# An antibody Fv against a bAvd-like domain

The target, a bAvd-like domain-containing protein from Pseudomonadota: MAITSELPIYKVAYDLLDAITDLARNMPRDFKQSIGGKLRDECVEIVTLIFRANCAREKTPHLDALIERLQVAELLLRLSRDKVLISTGQYAKAIALTDKVGKQAGGWRKYAMSPASSGSRP

The starting antibody Fv: VH: EVQLVESGGGLVQPGGSLRLSCAASGFTISSSWMHWVRQAPGKGLEWVASIILDVDYLSYADSVKGRFTISADTSKNTAYLQMNSLRAEDTAVYYCARSHQSDDISDDRDHFDYWGQGTLVTVSS VL: DIQMTQSPSSLSASVGDRVTITCRASQSISSYLAWYQQKPGKAPKLLIYSASSLQSGVPSRFSGSRSGTDFTLTISSLQPEDFATYYCQQSFAVPFTFGQGTKVEIK

Predicted structure:
């Protein structure tokens, strides 16, 4: 079992959480606890689901949940962009990171579903 | 040296179409923010469109939305502005510009540090 | 859309004068504001970014400042080559709107 903090997907997800924390801090006061807080909570859950998938024999349920959490995060990022709560640069950075996490989660899910992967592999 | 060269301007009838090109050299547009800005004769600058290639995000001024399309071909290091259903009020010099480029995606990309010399589009009968 | 209100629309000044141009944003844009200089028949040239940072190669007589949503471009001692039109632009969020411009003319 690989150490979770050394997985490529974990490193990208941590960078996403870091970027979200920065943009949430800079939101207007009325939105820091609402949209900002929700964004942060979603990204913490994403990191949590990476850990669960790494430790679980049945990885697909955790990877499916992770992909769903990414879609929620992307929705909230688009809403934040549309309401001008974050800069275009903040949006671009965060969306690029969600895309990277999503691609790696999709690849991991595809590998976990293949017959050759009946053992654990990240 | 960073260089942007616009081409494709000219005289066109109302309702017509033109495609503008912005050939870039001295940097790679694949991770760049590229912009089109226009200036009608004797008037100020008006932002037209932006493409943020690394996240495939496009944005347009309300005045051109639905008629203009910004795009890029990274293999040719060139950005484009497809202009359809042209109107007299679209007559302007069209500039392409880039945002400040860095290897770090977190760098501030908020200002247009290099501009082309512009290409004139004239829409009249 | 974020509106940028630039003033004055034109001014007349003599070489050596101190010139001040202002730009007000309709909402907070943090320090995401740029100033450009444009001479007739030429593309705009970046002077100031991030409200107060001087672009490389721009003379130190140009400076920018911010107070809330109010932004100022200052030319401390106007030179003959500074007679041009100046634009502010918010760079916080698309649409990246420009001010209407300020023409600086010889008095």
């Amino acid at each position: 079992m690989a150490i979770t903090s050394e997985l490529p997907i974990y490193k990208v997800a941590y960078d996403l959480l870091d970027a979200i924390t920065d943009l949430a801090r800079n939101m207007p006061r009325d939105f820091k606890q609402s949209i900002g807080g929700k964004l942060r909570d979603e990204c913490v859950e994403i990191v949590t689901l990476i850990f669960r998938a790494n430790c679980a024999r049945e990885k697909t349920p955790h990877l499916d949940a992770l992909i769903e959490r990414l879609q929620v995060a992307e929705l909230l990022l688009r809403l934040s962009r549309d309401k001008v709560l974050i800069s275009t640069g903040q949006y671009a950075k965060a969306i690029a990171l969600t895309d990277k996490v999503g691609k790696q989660a999709g690849g991991w899910r595809k590998y976990a579903m293949s017959p050759a992967s009946s053992g654990s592999r990240p | 040296e960073v260089q942007l060269v616009e081409s494709g301007g000219g005289l066109v009838q109302p309702g017509g179409s033109l495609r503008l090109s912005c050939a870039a050299s001295g940097f790679t547009i694949s991770s760049s923010w590229m912009h089109w800005v226009r200036q009608a004769p004797g008037k100020g600058l008006e932002w037209v469109a932006s493409i943020i290639l690394d996240v495939d995000y496009l944005s347009y001024a309300d005045s051109v939305k639905g008629r203009f399309t910004i795009s890029a071909d990274t293999s040719k290091n060139t950005a484009y502005l497809q202009m359809n259903s042209l109107r007299a009020e679209d007559t302007a010099v069209y500039y392409c510009a880039r945002s400040h480029q860095s290897d770090d995606i977190s760098d501030d990309r908020d200002h247009f540090d290099y501009w082309g010399q512009g290409t004139l589009v004239t829409v009249s009968s | 859309d974020i509106q940028m209100t630039q003033s004055p629309s034109s001014l007349s000044a003599s070489v050596g004068d101190r010139v001040t141009i202002t730009c007000r944003a309709s909402q907070s844009i943090s320090s995401y504001l740029a100033w450009y200089q444009q001479k007739p028949g030429k593309a705009p040239k970046l002077l100031i970014y991030s409200a107060s940072s001087l672009q490389s190669g721009v003379p130190s007589r140009f400076s920018g400042s911010r107070s809330g949503t109010d932004f100022t471009l200052t030319i401390s001692s106007l030179q003959p080559e500074d007679f041009a039109t100046y634009y502010c632009q918010q760079s916080f969020a698309v649409p990246f709107t420009f001010g209407q411009g300020t023409k600086v003319e010889i008095k």

HC and LC denote the binder's heavy and light chains, each numbered sequentially rather than by an antibody scheme. Residues without either label belong to the target. All structures and changes in binding described here are computed, not measured.

The starting site comprises helical residues R81, T88, G89, Y91, A92, I95 and A96, together with a loop bearing V84, I86 and S87. HC W33 covers T88 and G89, CDR-H2 lies along the helical surface, and the LC meets the loop and T88. Each trial modifies the reference, the best design up to that point.

## CDR-H2 and the surface around T88 and A92

Trial 1 is HC V55I + HC Y57E. Predicted outcome: little change in affinity. Isoleucine keeps the valine's contacts with A92, I95 and A96 and also reaches Y91. Glutamate replaces the tyrosine's packing against R81 with a salt bridge, and hydrogen-bonds to Y91. The new polar bonds may only repay the cost of desolvating a charge and losing a ring. The reference stands.

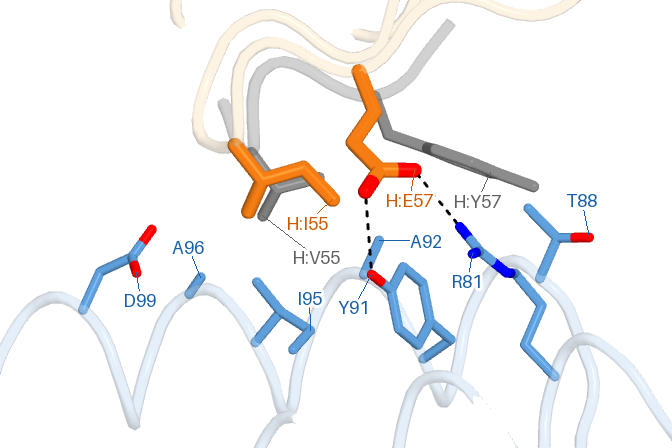
HC V55I + HC Y57E near R81, Y91, A92, I95 and A96, with old side chains gray, new ones orange and target residues blue. In every panel, a dashed line is a polar contact in that particular model; the text counts only contacts that most of the models share.

In trial 2, adding HC W33F + HC I52L + HC S106G should make binding much weaker. The variant cannot be placed reliably on the target. Previously, HC W33 covered T88 and G89, HC I52 met A92, and HC S106 had no consistent partner. Such small target residues may need a broad, closely fitted cover, but the three mutations cannot be judged separately.

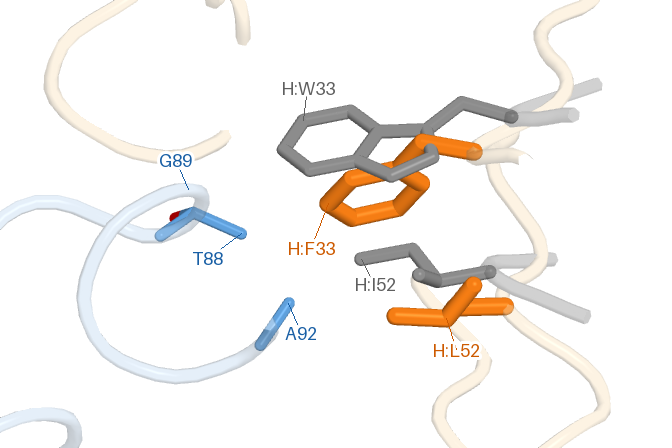
HC W33F + HC I52L beside T88, G89 and A92.

In trial 3, the HC V55L + LC V94D variant's predicted affinity increases. Leucine keeps A92 and A96 while exchanging I95 for K93. Aspartate retains the valine's backbone hydrogen bond to T88 and adds a bond of its own, as suits a hydroxyl-bearing partner. Elsewhere, HC I105 gains L23 and HC Y57 leaves R81. Either mutation could supply the gain, and both enter the reference.

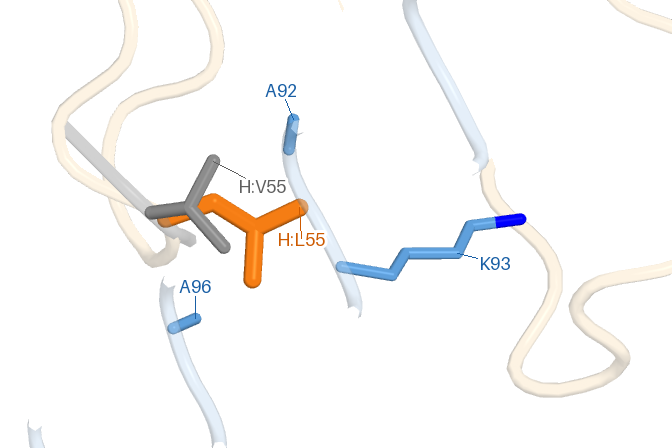
HC V55L near A92, K93 and A96, with the old binder laid onto the new pose.

## CDR-H3 and the D22 helix

Once trial 4's HC L55G + HC S106D + LC F96M are in the sequence, modelled affinity is far lower. Glycine gives up the leucine's packing and only grazes A96, while methionine loses the phenylalanine's contact with T88. Aspartate keeps the serine's hydrogen bond to N26 and pairs with R25, but brings negative charge close to D22. Repulsion and lost packing plausibly outweigh the salt bridge.

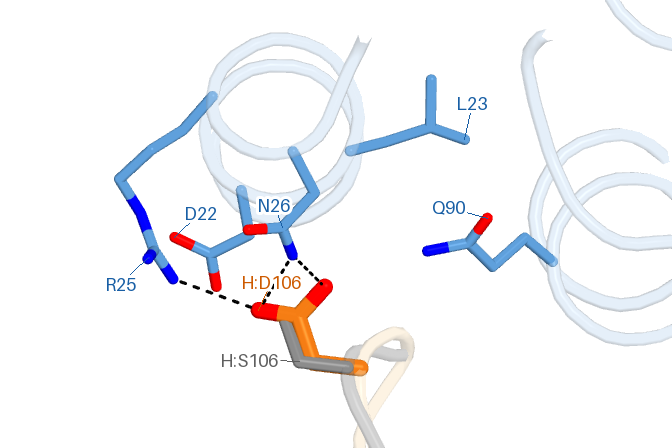
HC S106D among D22, R25 and N26.

For trial 5, HC I105Y + LC F92H, we expect binding to be much weaker than the reference's. HC I105 fits among A19, D22, L23, Q90 and K93, apparently bridging two helical stretches. Tyrosine reaches L97 but loses L23 and Q90, including a backbone hydrogen bond to the latter. Histidine, smaller and more polar than LC F92, lets go of V84. Both changes seem to loosen a nonpolar fit.

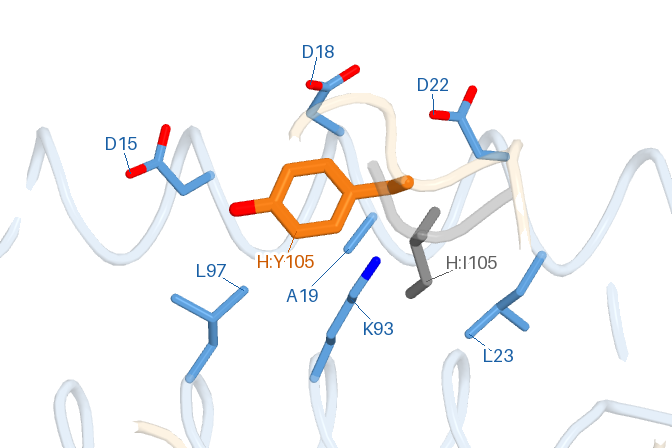
HC I105Y near A19, D22, L23, K93 and L97.

Trial 6 combines HC Q101F + HC S106R + LC F96W. Predicted outcome: a gain of affinity. Phenylalanine rests against A92 and K93, where glutamine had no lasting contact. Arginine trades the serine's bond to N26 for salt bridges with D18 and D22, complementing the acidic patch that aspartate approached in trial 4. Tryptophan keeps an aromatic ring against T88. Their individual shares are unknown, and all three are carried forward.

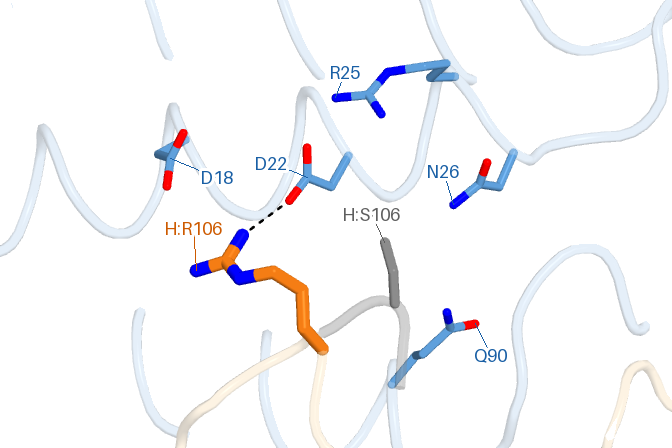
HC S106R near D18, D22 and N26.

## The R81 and Y91 flank

In trial 7, adding HC Y57F + HC F101H should leave binding about the same. Phenylalanine preserves the tyrosine's contacts in this reference, R81, T88 and Y91, and adds A92, so the hydroxyl appears dispensable. Histidine keeps K93 but loses A92, and LC D94 forms a salt bridge with R81. Gains and losses may cancel, and the reference is retained.

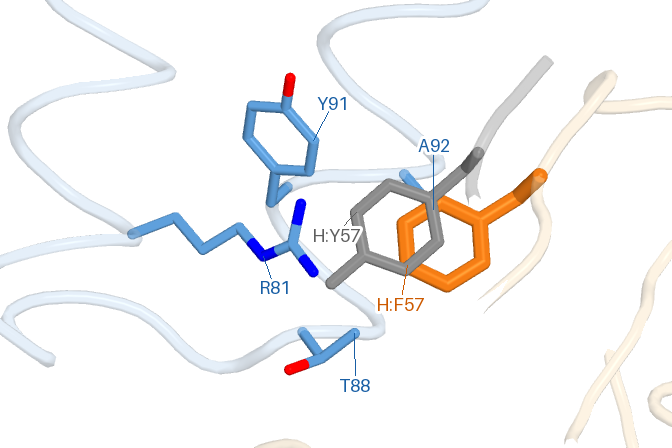
HC Y57F against R81, T88, Y91 and A92.

In trial 8, the HC L55F + HC Y57Q + LC D94S variant's computed affinity falls sharply. No dependable pose emerges, so its contacts are unknown. The mutations disturb the leucine on A92, I95 and A96, the ring beside R81 and Y91, and the aspartate bonded to T88. Altering these neighbouring supports together may be more than the interface tolerates.

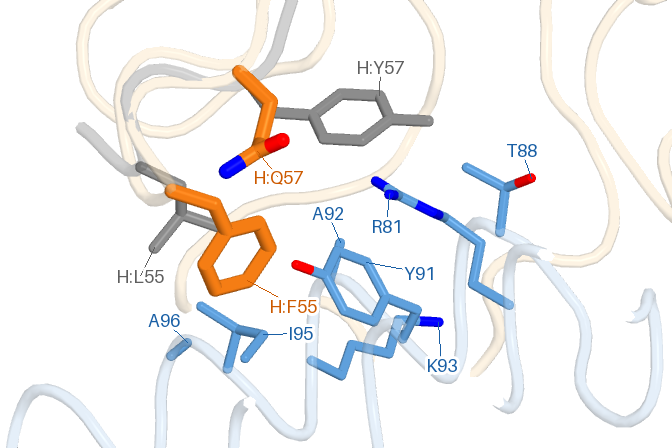
HC L55F + HC Y57Q near R81, Y91, A92, I95 and A96, with the variant laid onto the earlier design's pose.

## CDR-H3 at K93 and the LC at the loop

With trial 9's HC F101H + HC D108Y in place, predicted affinity is far lower. Histidine loses the phenylalanine's hold on A92 and K93. Tyrosine settles against G89, Q90 and K93, where aspartate only brushed the lysine, but HC I105 loses L23, Q90 and K93. Since HC F101H was tolerated in trial 7, albeit with a different companion, suspicion falls on the new ring displacing HC I105.

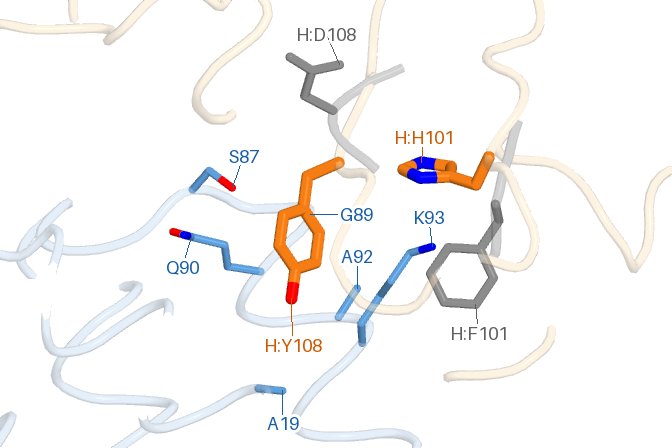
HC D108Y + HC F101H around G89, Q90, A92 and K93.

For trial 10, HC D104E + HC R106K + LC F92N, expected binding is far below the reference's. Glutamate, like the aspartate before it, hardly meets K93. Lysine keeps the positive charge yet forms neither of arginine's salt bridges, suggesting that the guanidinium's reach and shape matter. Asparagine preserves the backbone hydrogen bond with T88 but abandons V84, I86 and S87. Either loss could contribute.

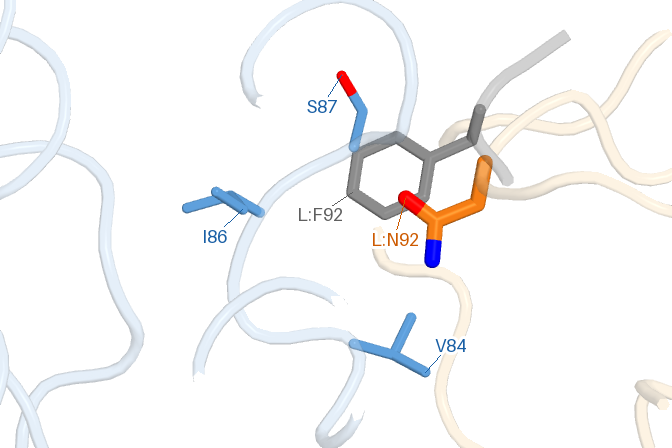
LC F92N beside V84, I86 and S87.

Trial 11 is HC F101Y + HC I105Y. Predicted outcome: a loss of affinity. HC Y101 keeps K93 but not A92. HC Y105 again reaches L97 at the expense of L23 and Q90, this time also losing A94, and neighbouring HC R106 parts from D22. The echo of trial 5 suggests that this niche suits a compact, branched side chain, although HC I105Y is never tested alone.

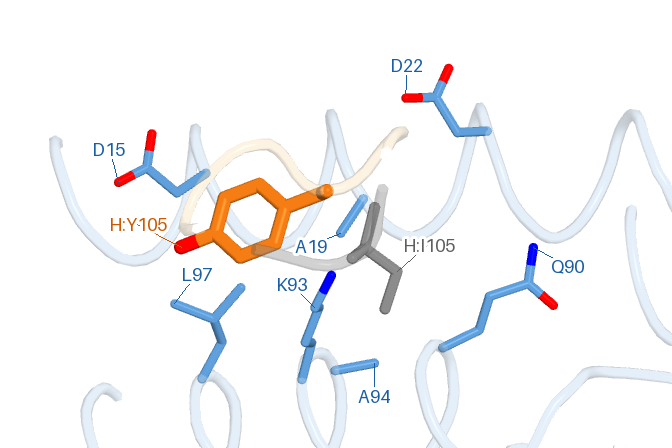
HC I105Y among A19, D22, Q90, K93, A94 and L97.

## CDR-H2 and the margins of the site

In trial 12, adding HC Y57N + HC D108N should weaken binding greatly. The Fv adopts a different pose. HC N57 only skims K103, in place of the tyrosine's packing on R81, T88 and Y91, and HC N108 lies loosely by P8 instead of K93. Glutamate and phenylalanine were tolerated at HC 57, so asparagine may be too short, though the lost charge at HC 108 could also matter.

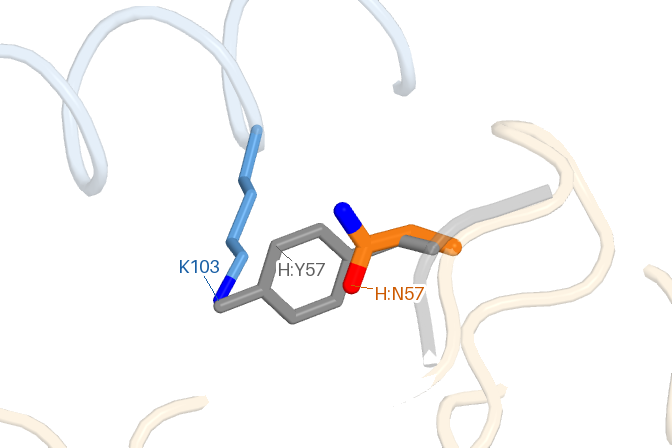
HC Y57N near K103, with the old binder laid onto the new pose.

In trial 13, the HC D54S + HC L55I variant's modelled affinity rises. Isoleucine meets the same residues as leucine: A92, I95 and A96. Serine lightly touches D99, whereas aspartate had no stable partner, so removing a negative charge near D99 may help. HC F101 also gains A96, and HC D103 gains L97. Neither mutation is isolated, and the pair becomes part of the reference.

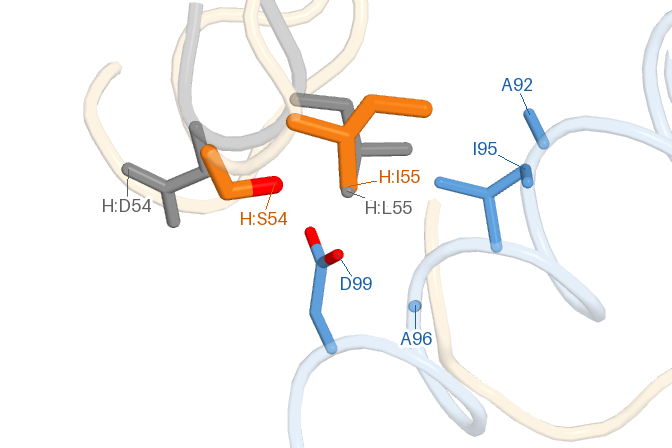
HC L55I + HC D54S near A92, I95, A96 and D99.

## The charged residues and their nonpolar neighbours

Once trial 14's HC F101Y + HC R106P are introduced, affinity is predicted to be lower. The pose shifts, and tyrosine keeps none of the phenylalanine's contacts with A92, K93 and A96. Proline cannot replace the salt bridges to D18 and D22, and only grazes K93. HC D103 also separates from L97 and from its salt-bridge partner K100, suggesting a wider disturbance of CDR-H3.

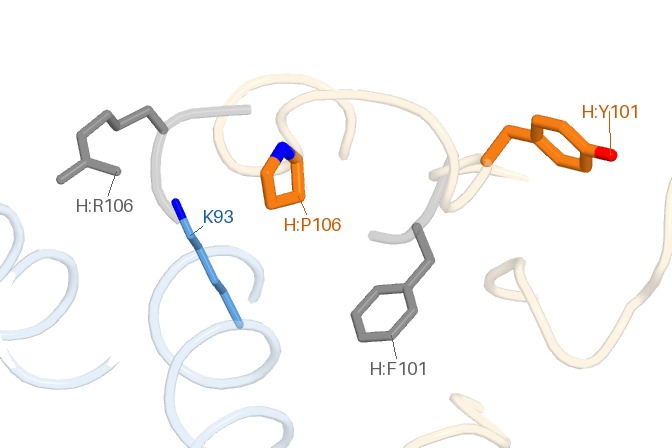
HC R106P + HC F101Y near K93, with the old binder laid onto the new pose.

For trial 15, HC S102T + HC D110A + LC F92I, we expect weaker binding than the reference's. Threonine gains a backbone hydrogen bond to K93, which serine scarcely touched, but alanine removes a salt bridge to that lysine. Isoleucine keeps V84 and S87 while losing the phenylalanine's contact with I86. Packing on I95, A96 and L97 also thins. New hydrogen bonds apparently fail to cover these losses.

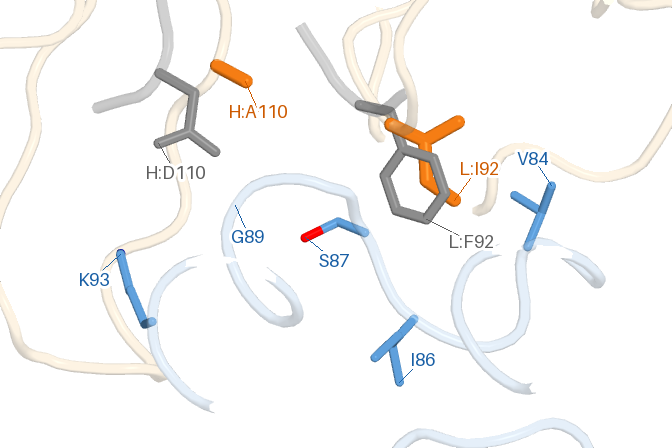
LC F92I + HC D110A near V84, I86, S87 and K93.

Trial 16 brings together HC I55Y + HC S102R + LC Y32E. Predicted outcome: a large loss of affinity. The bulkier HC Y55 exchanges I95 for K93, arginine finds no steady partner where serine brushed K93, and glutamate loses LC Y32's packing on S87. The pose shifts, and HC F101 leaves A92 and K93. Crowding, added positive charge and the missing LC ring are all plausible causes.

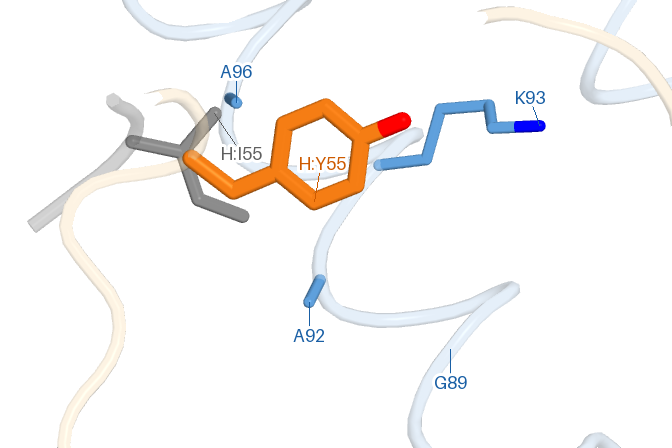
HC I55Y near A92, K93 and A96, with the old binder laid onto the new pose.

## The assembled interface

The best design overall comes from trial 13. It carries HC D54S + HC V55I + HC Q101F + HC S106R + LC V94D + LC F96W, has a confidently modelled interface, and is predicted to bind far better than the start.

Its sequence: VH: EVQLVESGGGLVQPGGSLRLSCAASGFTISSSWMHWVRQAPGKGLEWVASIILSIDYLSYADSVKGRFTISADTSKNTAYLQMNSLRAEDTAVYYCARSHFSDDIRDDRDHFDYWGQGTLVTVSS VL: DIQMTQSPSSLSASVGDRVTITCRASQSISSYLAWYQQKPGKAPKLLIYSASSLQSGVPSRFSGSRSGTDFTLTISSLQPEDFATYYCQQSFADPWTFGQGTKVEIK

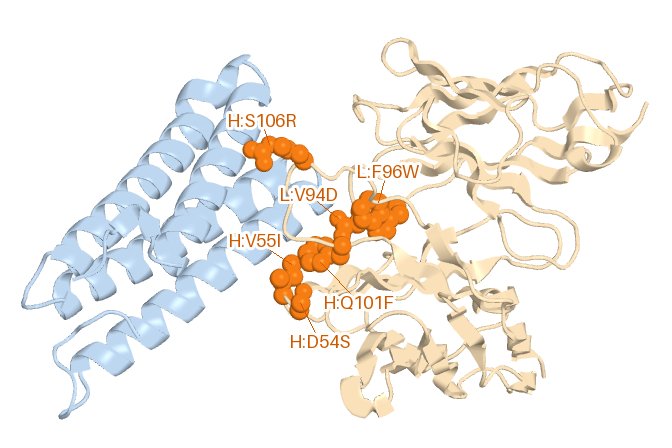
The whole final complex, with the target pale blue, the binder pale orange and side chains that differ from the start as orange spheres.

## What this target wants

The predictions favor a nonpolar centre flanked by matched charges, with the caution that every trial combines mutations. Around T88, they favor tryptophans at HC 33 and LC 96 and a hydrogen-bonding aspartate at LC 94. The loop is best served by LC F92 and LC Y32. The surface from A92 to A96 suits isoleucine or leucine at HC 55 and phenylalanine at HC 101, while HC I105 fits among A19, L23, Q90 and A94. HC 57 accepts tyrosine, phenylalanine or glutamate beside Y91.

Among the charges, the predictions favor HC R106 facing D18 and D22, HC D110 facing K93, HC D103 facing K100, and neutral serine at HC 54 near D99. They argue against glycine or aromatic rings at HC 55, amides at HC 57, tyrosine at HC 101, 105 or 108, smaller residues at LC 92, and giving up the arginine at HC 106.